Mutating a minibinder against a bacterial DUF4129 domain-containing protein

The target, a bacterial DUF4129 domain-containing protein: MWILTTIGFFSIVQKPRQSGLTIRSRVATDLDRLRTTYLPTLSATVAGAGTDYPYRATVGREEFALALAQIARDITYANFKGEVARRHGHERERTYSKVWGVLQELEGGSS

The starting minibinder, 71 residues long: MSDEEIIEKMMEEMPEVFKKLVPPGSSKDDIFDIVFDYLLEKYGKEIFDRLAQPVMERAEPLIAEYVKENQ

Structure prediction before any mutation:
Amino acid sequence: MWILTTIGFFSIVQKPRQSGLTIRSRVATDLDRLRTTYLPTLSATVAGAGTDYPYRATVGREEFALALAQIARDITYANFKGEVARRHGHERERTYSKVWGVLQELEGGSS
Amino acid sequence: MSDEEIIEKMMEEMPEVFKKLVPPGSSKDDIFDIVFDYLLEKYGKEIFDRLAQPVMERAEPLIAEYVKENQ
Repeated sequence: MWILTTIGFFSIVQKPRQSGLTIRSRVATDLDRLRTTYLPTLSATVAGAGTDYPYRATVGREEFALALAQIARDITYANFKGEVARRHGHERERTYSKVWGVLQELEGGSS
Repeated sequence: MSDEEIIEKMMEEMPEVFKKLVPPGSSKDDIFDIVFDYLLEKYGKEIFDRLAQPVMERAEPLIAEYVKENQ
């Protein structure tokens, strides 16, 4: 799973024989915010050389599911990109705007 | 046990972890996550949070060599 949220961008997978989930990020502070706001049981962030994502932590499946539900309950903004700009500044907002632009191609329109 | 003694024990366990838990053809990313999960389950969150980074730094060349030899 990939999620774009007001607290960060995350990749979530379960590896073979893993009892929990691996949460990966491009930015270490995204995982720090996730831990402090929704997932206090998230493991310490570990940097890994030569991996697809530079930062990772692990957490229980049920704890992640509850955190995702709470992220959804906390949606109070009318505009996602505007809220990202307010919390994290315009550089993060511009990056997410590029993602929004790429995903517009799903409409079957020529780009 | 001191932190260094715990790290040495974790490192001594790595060959058996690779043998028992890592499927053939696993990527570095897969093996990192398998080792993460193993350490957290066996040693608990307090020890993992304190020692996982230094252990994974020491394990990185072993993981890289294992991938090279098994793919």

The site on the target combines a basic cluster (K15, R24 and R56) with a loop of mostly small, uncharged residues around V46. Binder helix 2 meets the cluster with D29, D30 and D33, while its F32 and F36 rest against target R56. Binder helix 3 follows the loop. All structures and effects on binding here are computed predictions, not measurements.

Each candidate carries binder mutations made on the working design, meaning the best design so far.

1. As for K45S with E60R, the binder is predicted to end up binding worse. Beforehand, K45 on helix 3 rests against target T41 and E60 grazes target A49. The candidate cannot be placed reliably on the target, so its contacts are unknown, and neither mutation can be blamed alone.

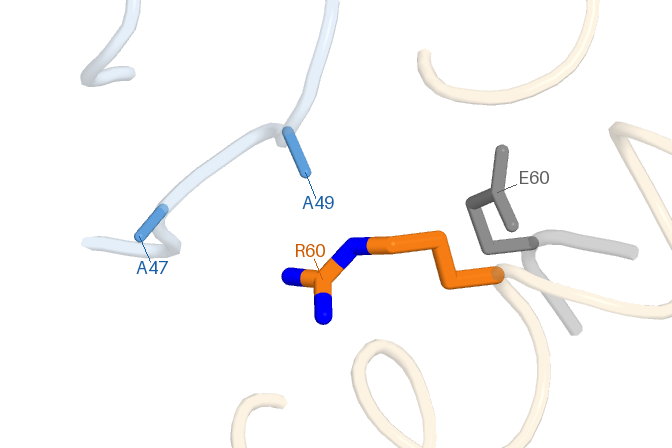
E60R near target A47 and A49, with the old side chain gray, the new one orange and target residues blue. Dashes in these pictures mark polar contacts in a single prediction; the text counts only contacts that most of the models share.

2. Scoring A52L against the target places its predicted binding below the working design's. Binder A52 lightly touches target V46, and with leucine no dependable complex emerges. There may be too little room beside the loop for a larger side chain.

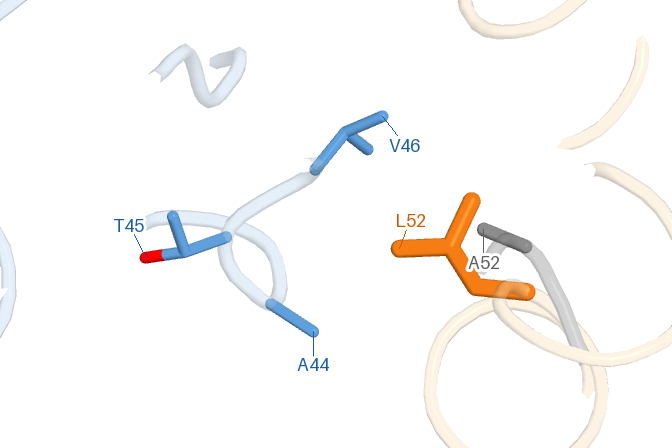
A52L beside target A44, T45 and V46.

3. For D33W with M56W, the computed verdict is a loss. Binder D33 forms salt bridges with target K15 and R56, and binder M56 leans on target V46. The candidate's placement is uncertain; added bulk, lost charge or both could be responsible.

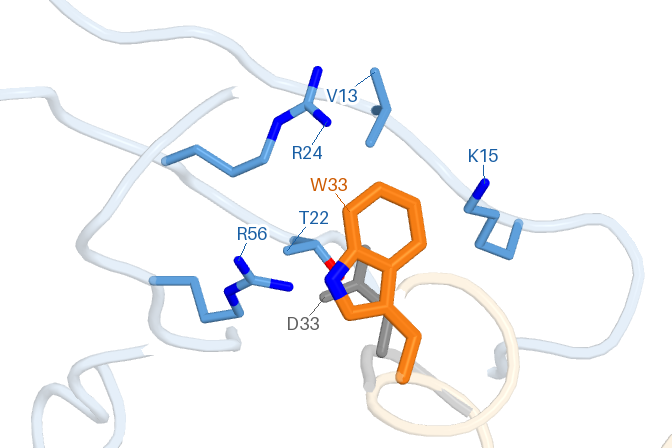
D33W with target K15, T22, R24 and R56.

4. After F36L, the binder is predicted to hold the target far more tightly than the working design does. Phenylalanine contacts target V46, R56 and T58, while leucine keeps V46 and R56. Elsewhere, binder D29 moves away from the like charge of target D52, and binder K20 loses a backbone hydrogen bond to target R17. The smaller hydrophobic side chain may let helix 2 settle better. F36L is carried forward.

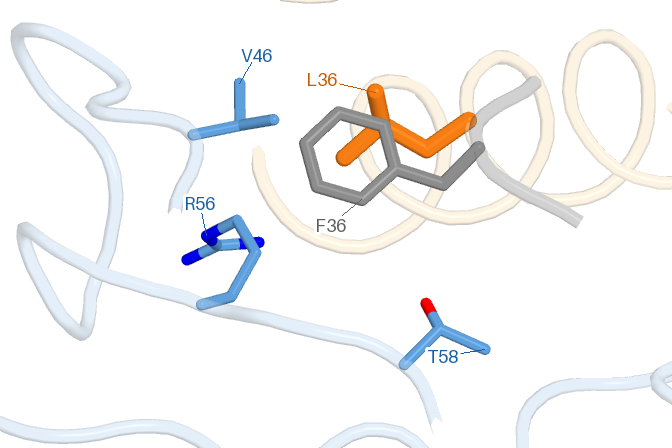
F36L with target V46, R56 and T58.

5. If E60N and I63M are introduced, the prediction for binding is an improvement. Position 60 still just brushes target A49, and position 63 has no stable contact either way. Binder D33, however, gains packing against target T22 and a salt bridge with target R24, so the benefit may be indirect. Both mutations join the working design.

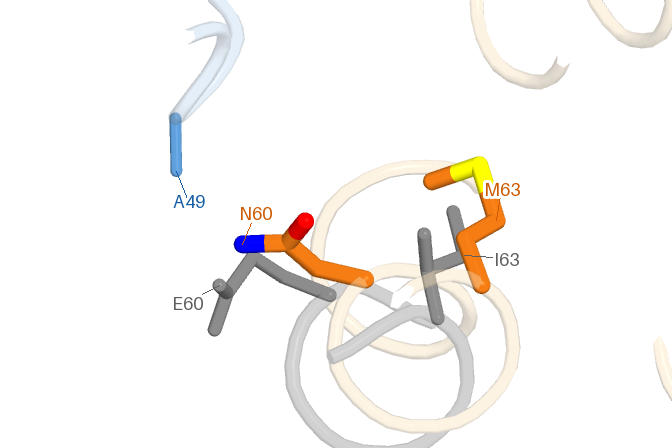
E60N and I63M, shown with target A49.

6. As for D33Q with D37H, predicted binding ends up far worse. Glutamine still touches target K15 and T22 but gives up the salt bridges to K15, R24 and R56. Histidine stays against target Q18 but lacks the aspartate's hydrogen bonds to the backbone of target S19 and G20. Either loss could matter.

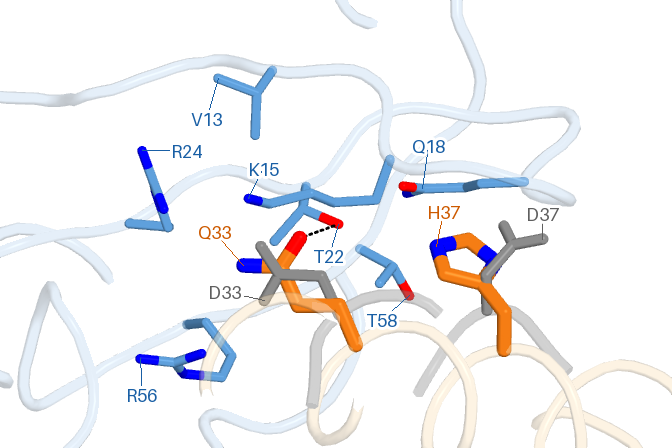
D33Q and D37H with target K15, Q18, T22, R24 and R56.

7. Scoring L21N, A52G and Q53N together puts expected binding far below the working design's. Positions 21 and 52 remain marginal contacts, and N53 keeps the hydrogen bond to the backbone of target A47 while adding one to T45. However, binder D29 and D33 both lose their salt bridges to target R24. A local gain may come at the expense of the wider fit, and glycine may also loosen helix 3.

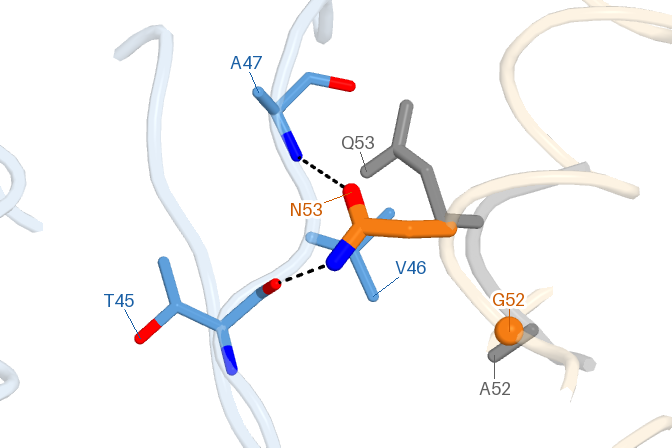
Q53N and A52G beside target T45, V46 and A47.

8. For L21F, the computed verdict is neutral. Leucine skims target P16 and R17, whereas phenylalanine lies against R17, and binder D37 gains a hydrogen bond to target S19. The extra contact brings no clear benefit, so L21 stays.

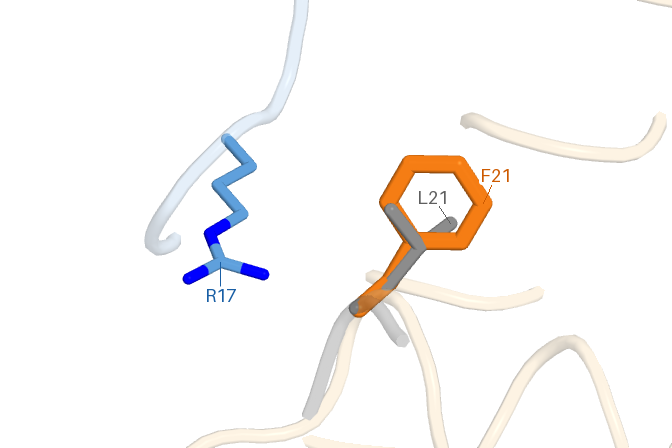
L21F next to target R17.

9. After D33S and L40I, the binder is expected to hold on about as tightly as the working design does. Serine gives up the salt bridges to the basic cluster but touches target K15 and hydrogen-bonds to R56. I40 only grazes target S43 and T58. Charge at position 33 thus seems dispensable, at least in this pairing. Neither mutation is kept.

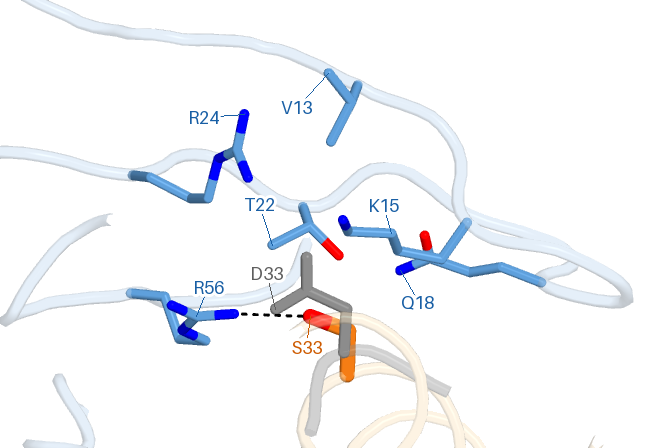
D33S with target K15, T22, R24 and R56.

10. If Q53V is introduced, the prediction is impaired binding. Glutamine lies against target A47 and hydrogen-bonds to its backbone. Valine's side chain cannot make that bond and scarcely reaches target T45 and V46. Binder D33 also loses its salt bridge to target R24, suggesting that Q53 helps position the binder as a whole.

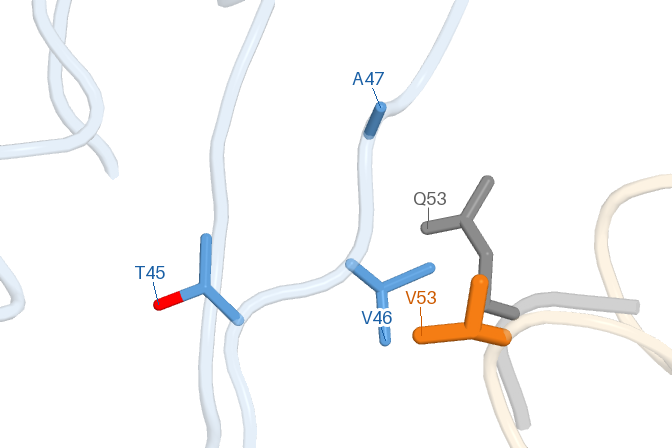
Q53V beside target T45, V46 and A47.

11. As for D37R, E57N and E69R together, the binder ends up with better predicted binding. R37 keeps contact with target Q18, extends across G20 and T58, and trades the aspartate's hydrogen bonds for new ones to T58 and the backbone of V59. N57 only brushes target A47, and position 69 stays out of steady contact. R37 is the likeliest contributor, though it is not tested alone. All three are carried forward.

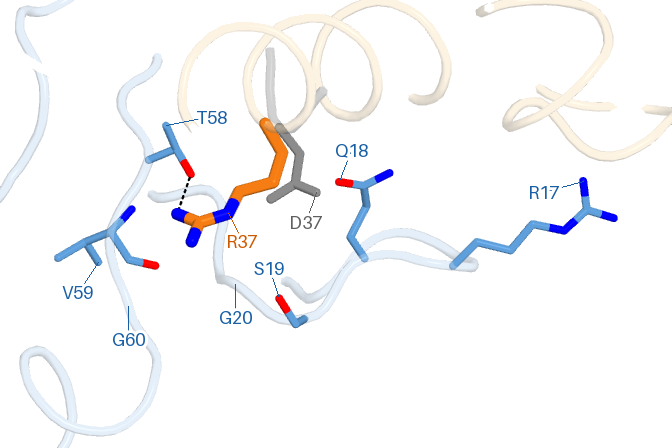
D37R with target Q18, G20, T58 and V59.

12. Scoring V22T, E41M and F48M places the candidate below the working design in predicted binding. Position 22 skims target R17 either way, but M41 loses the glutamate's hydrogen bond to target S19. Where F48 covers target S43, V46 and T58, methionine merely grazes A44. New contacts elsewhere apparently fail to make up for these losses.

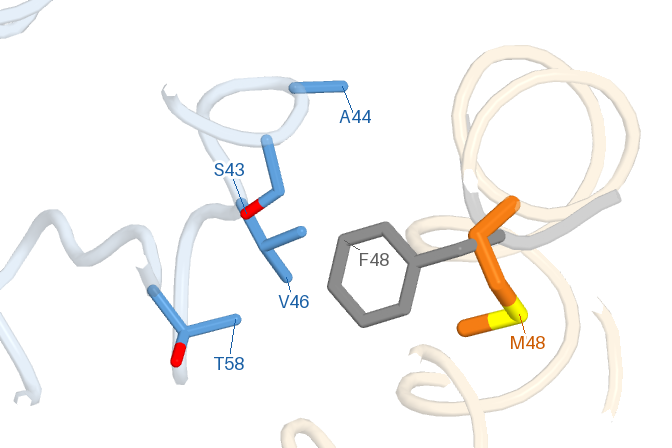
F48M with target S43, A44, V46 and T58.

13. For F32Y, L40M and E41R, the computed verdict is a large loss. In the working design, F32 nestles among target V46, G48, T51 and R56, L40 meets target T58, and E41 hydrogen-bonds to target S19. The candidate has no reliable placement, so contacts cannot show which change to helix 2 is responsible.

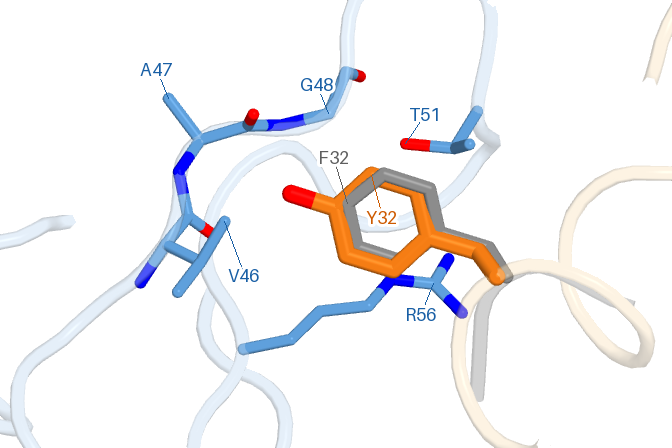
F32Y laid onto the earlier design's pose, with target V46, G48, T51 and R56.

14. After K28L and Q53H, the modelled hold on the target is far looser than the working design's. Both original side chains hydrogen-bond to the target's backbone, K28 at A49 and Q53 at A47. No trustworthy complex emerges, perhaps because leucine cannot supply the first bond and histidine has a different reach for the second.

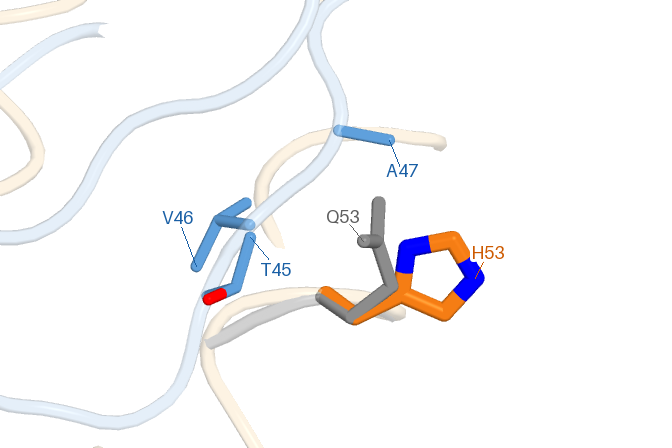
Q53H laid onto the earlier design's pose, with target T45, V46 and A47.

15. If P23Y, R37M and N57M are introduced, binding is predicted to be greatly impaired. Y23 still meets target P16, and position 57 stays peripheral. M37 preserves the arginine's packing but not its hydrogen bonds to target T58 and V59, and binder L40 and F48 come away from T58. This suggests that arginine's polar tip matters, although the other mutations may contribute.

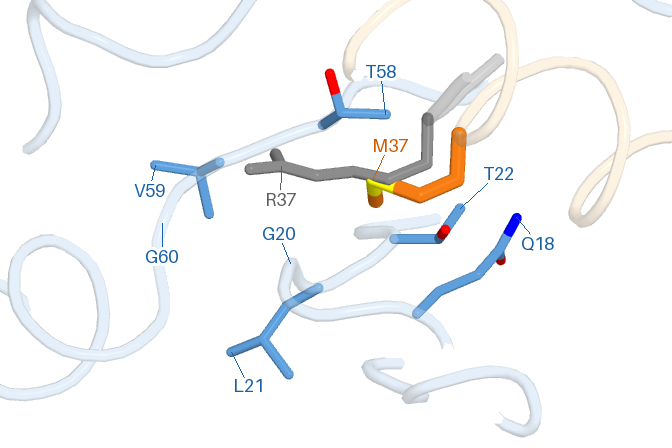
R37M with target Q18, G20, L21, T58 and V59.

16. As for D29A with K45N, expected binding ends up worse. Binder D29 forms a salt bridge with target R56 and a hydrogen bond to the backbone of target D52, whereas alanine only skims K15 and R56. N45 loses the lysine's contact with target T41. Removing the like charge near D52 apparently does not repay these losses.

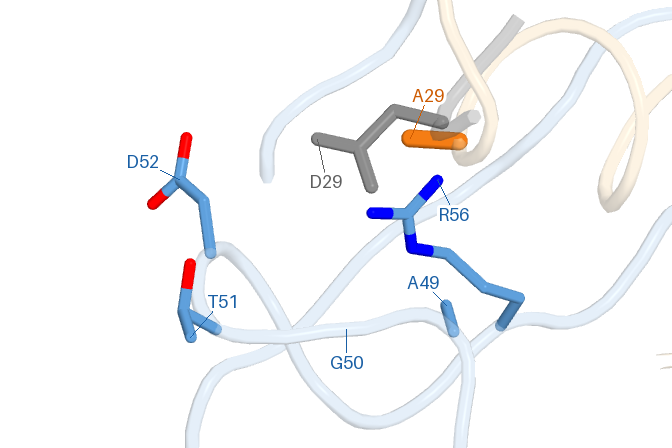
D29A with target T51, D52 and R56.

17. Scoring Q53L puts predicted binding far below the working design's. Glutamine rests on target V46 and A47 and hydrogen-bonds to the A47 backbone; with leucine, the binder cannot be placed with confidence. Together with Q53V, this suggests that hydrophobic contact cannot replace the amide here.

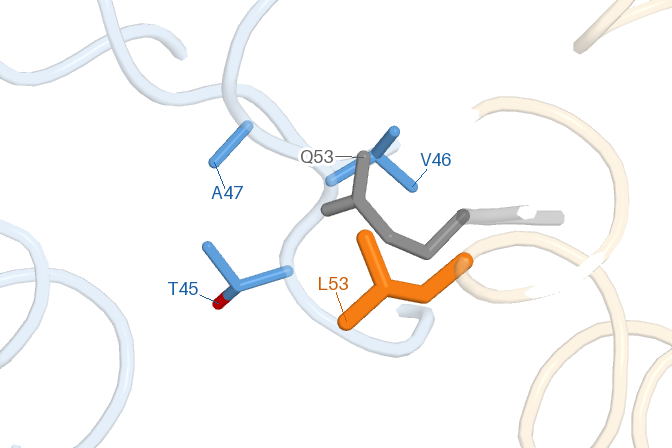
Q53L beside target T45, V46 and A47.

18. For F32E, the computed verdict is a large loss. Glutamate makes a salt bridge with target R56 and hydrogen bonds to the backbone of A49 and G50, but the ring's packing against target V46, G48, T51 and R56 disappears. Even beside a basic residue, filling this space seems to matter more than pairing charges.

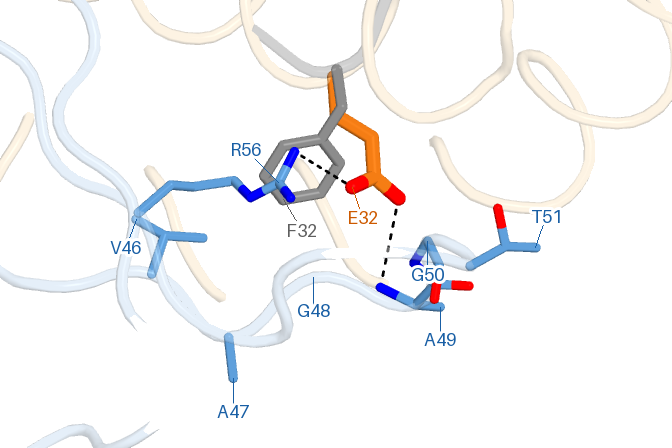
F32E with target V46, G48, A49, G50, T51 and R56.

19. After K28F, D33Q and L36R, the binder is predicted to hold on far more loosely than the working design does. Beforehand, K28 hydrogen-bonds to the backbone of target A49, D33 pairs with the basic cluster, and L36 sits against target V46 and R56. The new contacts are uncertain. Removing an acid and adding an arginine near R56 may cause repulsion, but no single mutation is isolated.

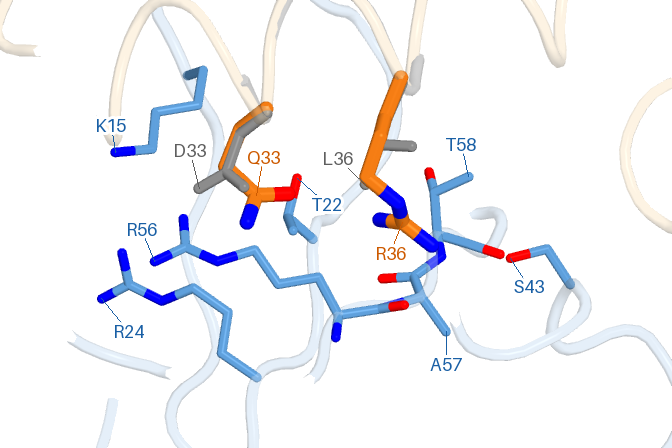
D33Q and L36R laid onto the earlier design's pose, with target K15, R24, R56 and T58.

The best design overall is candidate 11, which carries F36L, D37R, E57N, E60N, I63M and E69R. Its modelled interface is confident, and it is predicted to bind far better than the starting design.

Its sequence: MSDEEIIEKMMEEMPEVFKKLVPPGSSKDDIFDIVLRYLLEKYGKEIFDRLAQPVMNRANPLMAEYVKRNQ

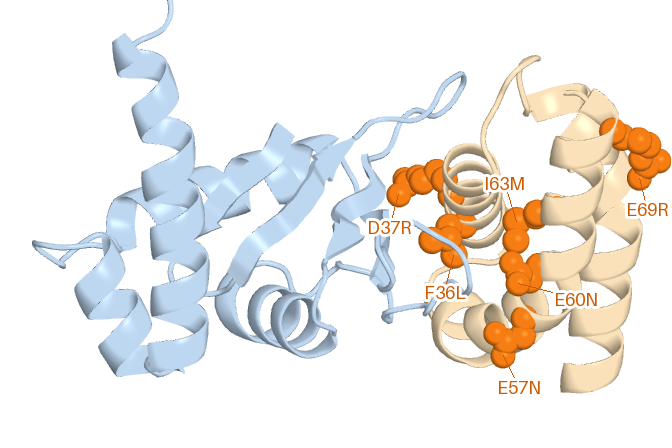
The final complex, with the target pale blue, the binder pale orange and side chains that differ from the start as orange spheres.

Against this target, the predictions favor a helix 2 with well-fitted hydrophobic side chains facing target V46 and R56: phenylalanine at 32 and leucine, rather than phenylalanine, at 36. Binder D29, D30 and D33 complement the basic cluster, although serine is tolerated at 33 alongside L40I. At 37, the grouped mutations point to a long side chain with a hydrogen-bonding tip that reaches target T58 and V59.

On helix 3, the predictions favor a small alanine at 52 and a glutamine at 53 that bonds to the target loop's backbone. Binder K28, E41, K45 and F48 also look worth keeping, though they change only in combination with others. The changes to avoid are added bulk at 52, a hydrophobic residue at 53, and trading the ring at 32 for an acid, even one that makes new polar contacts.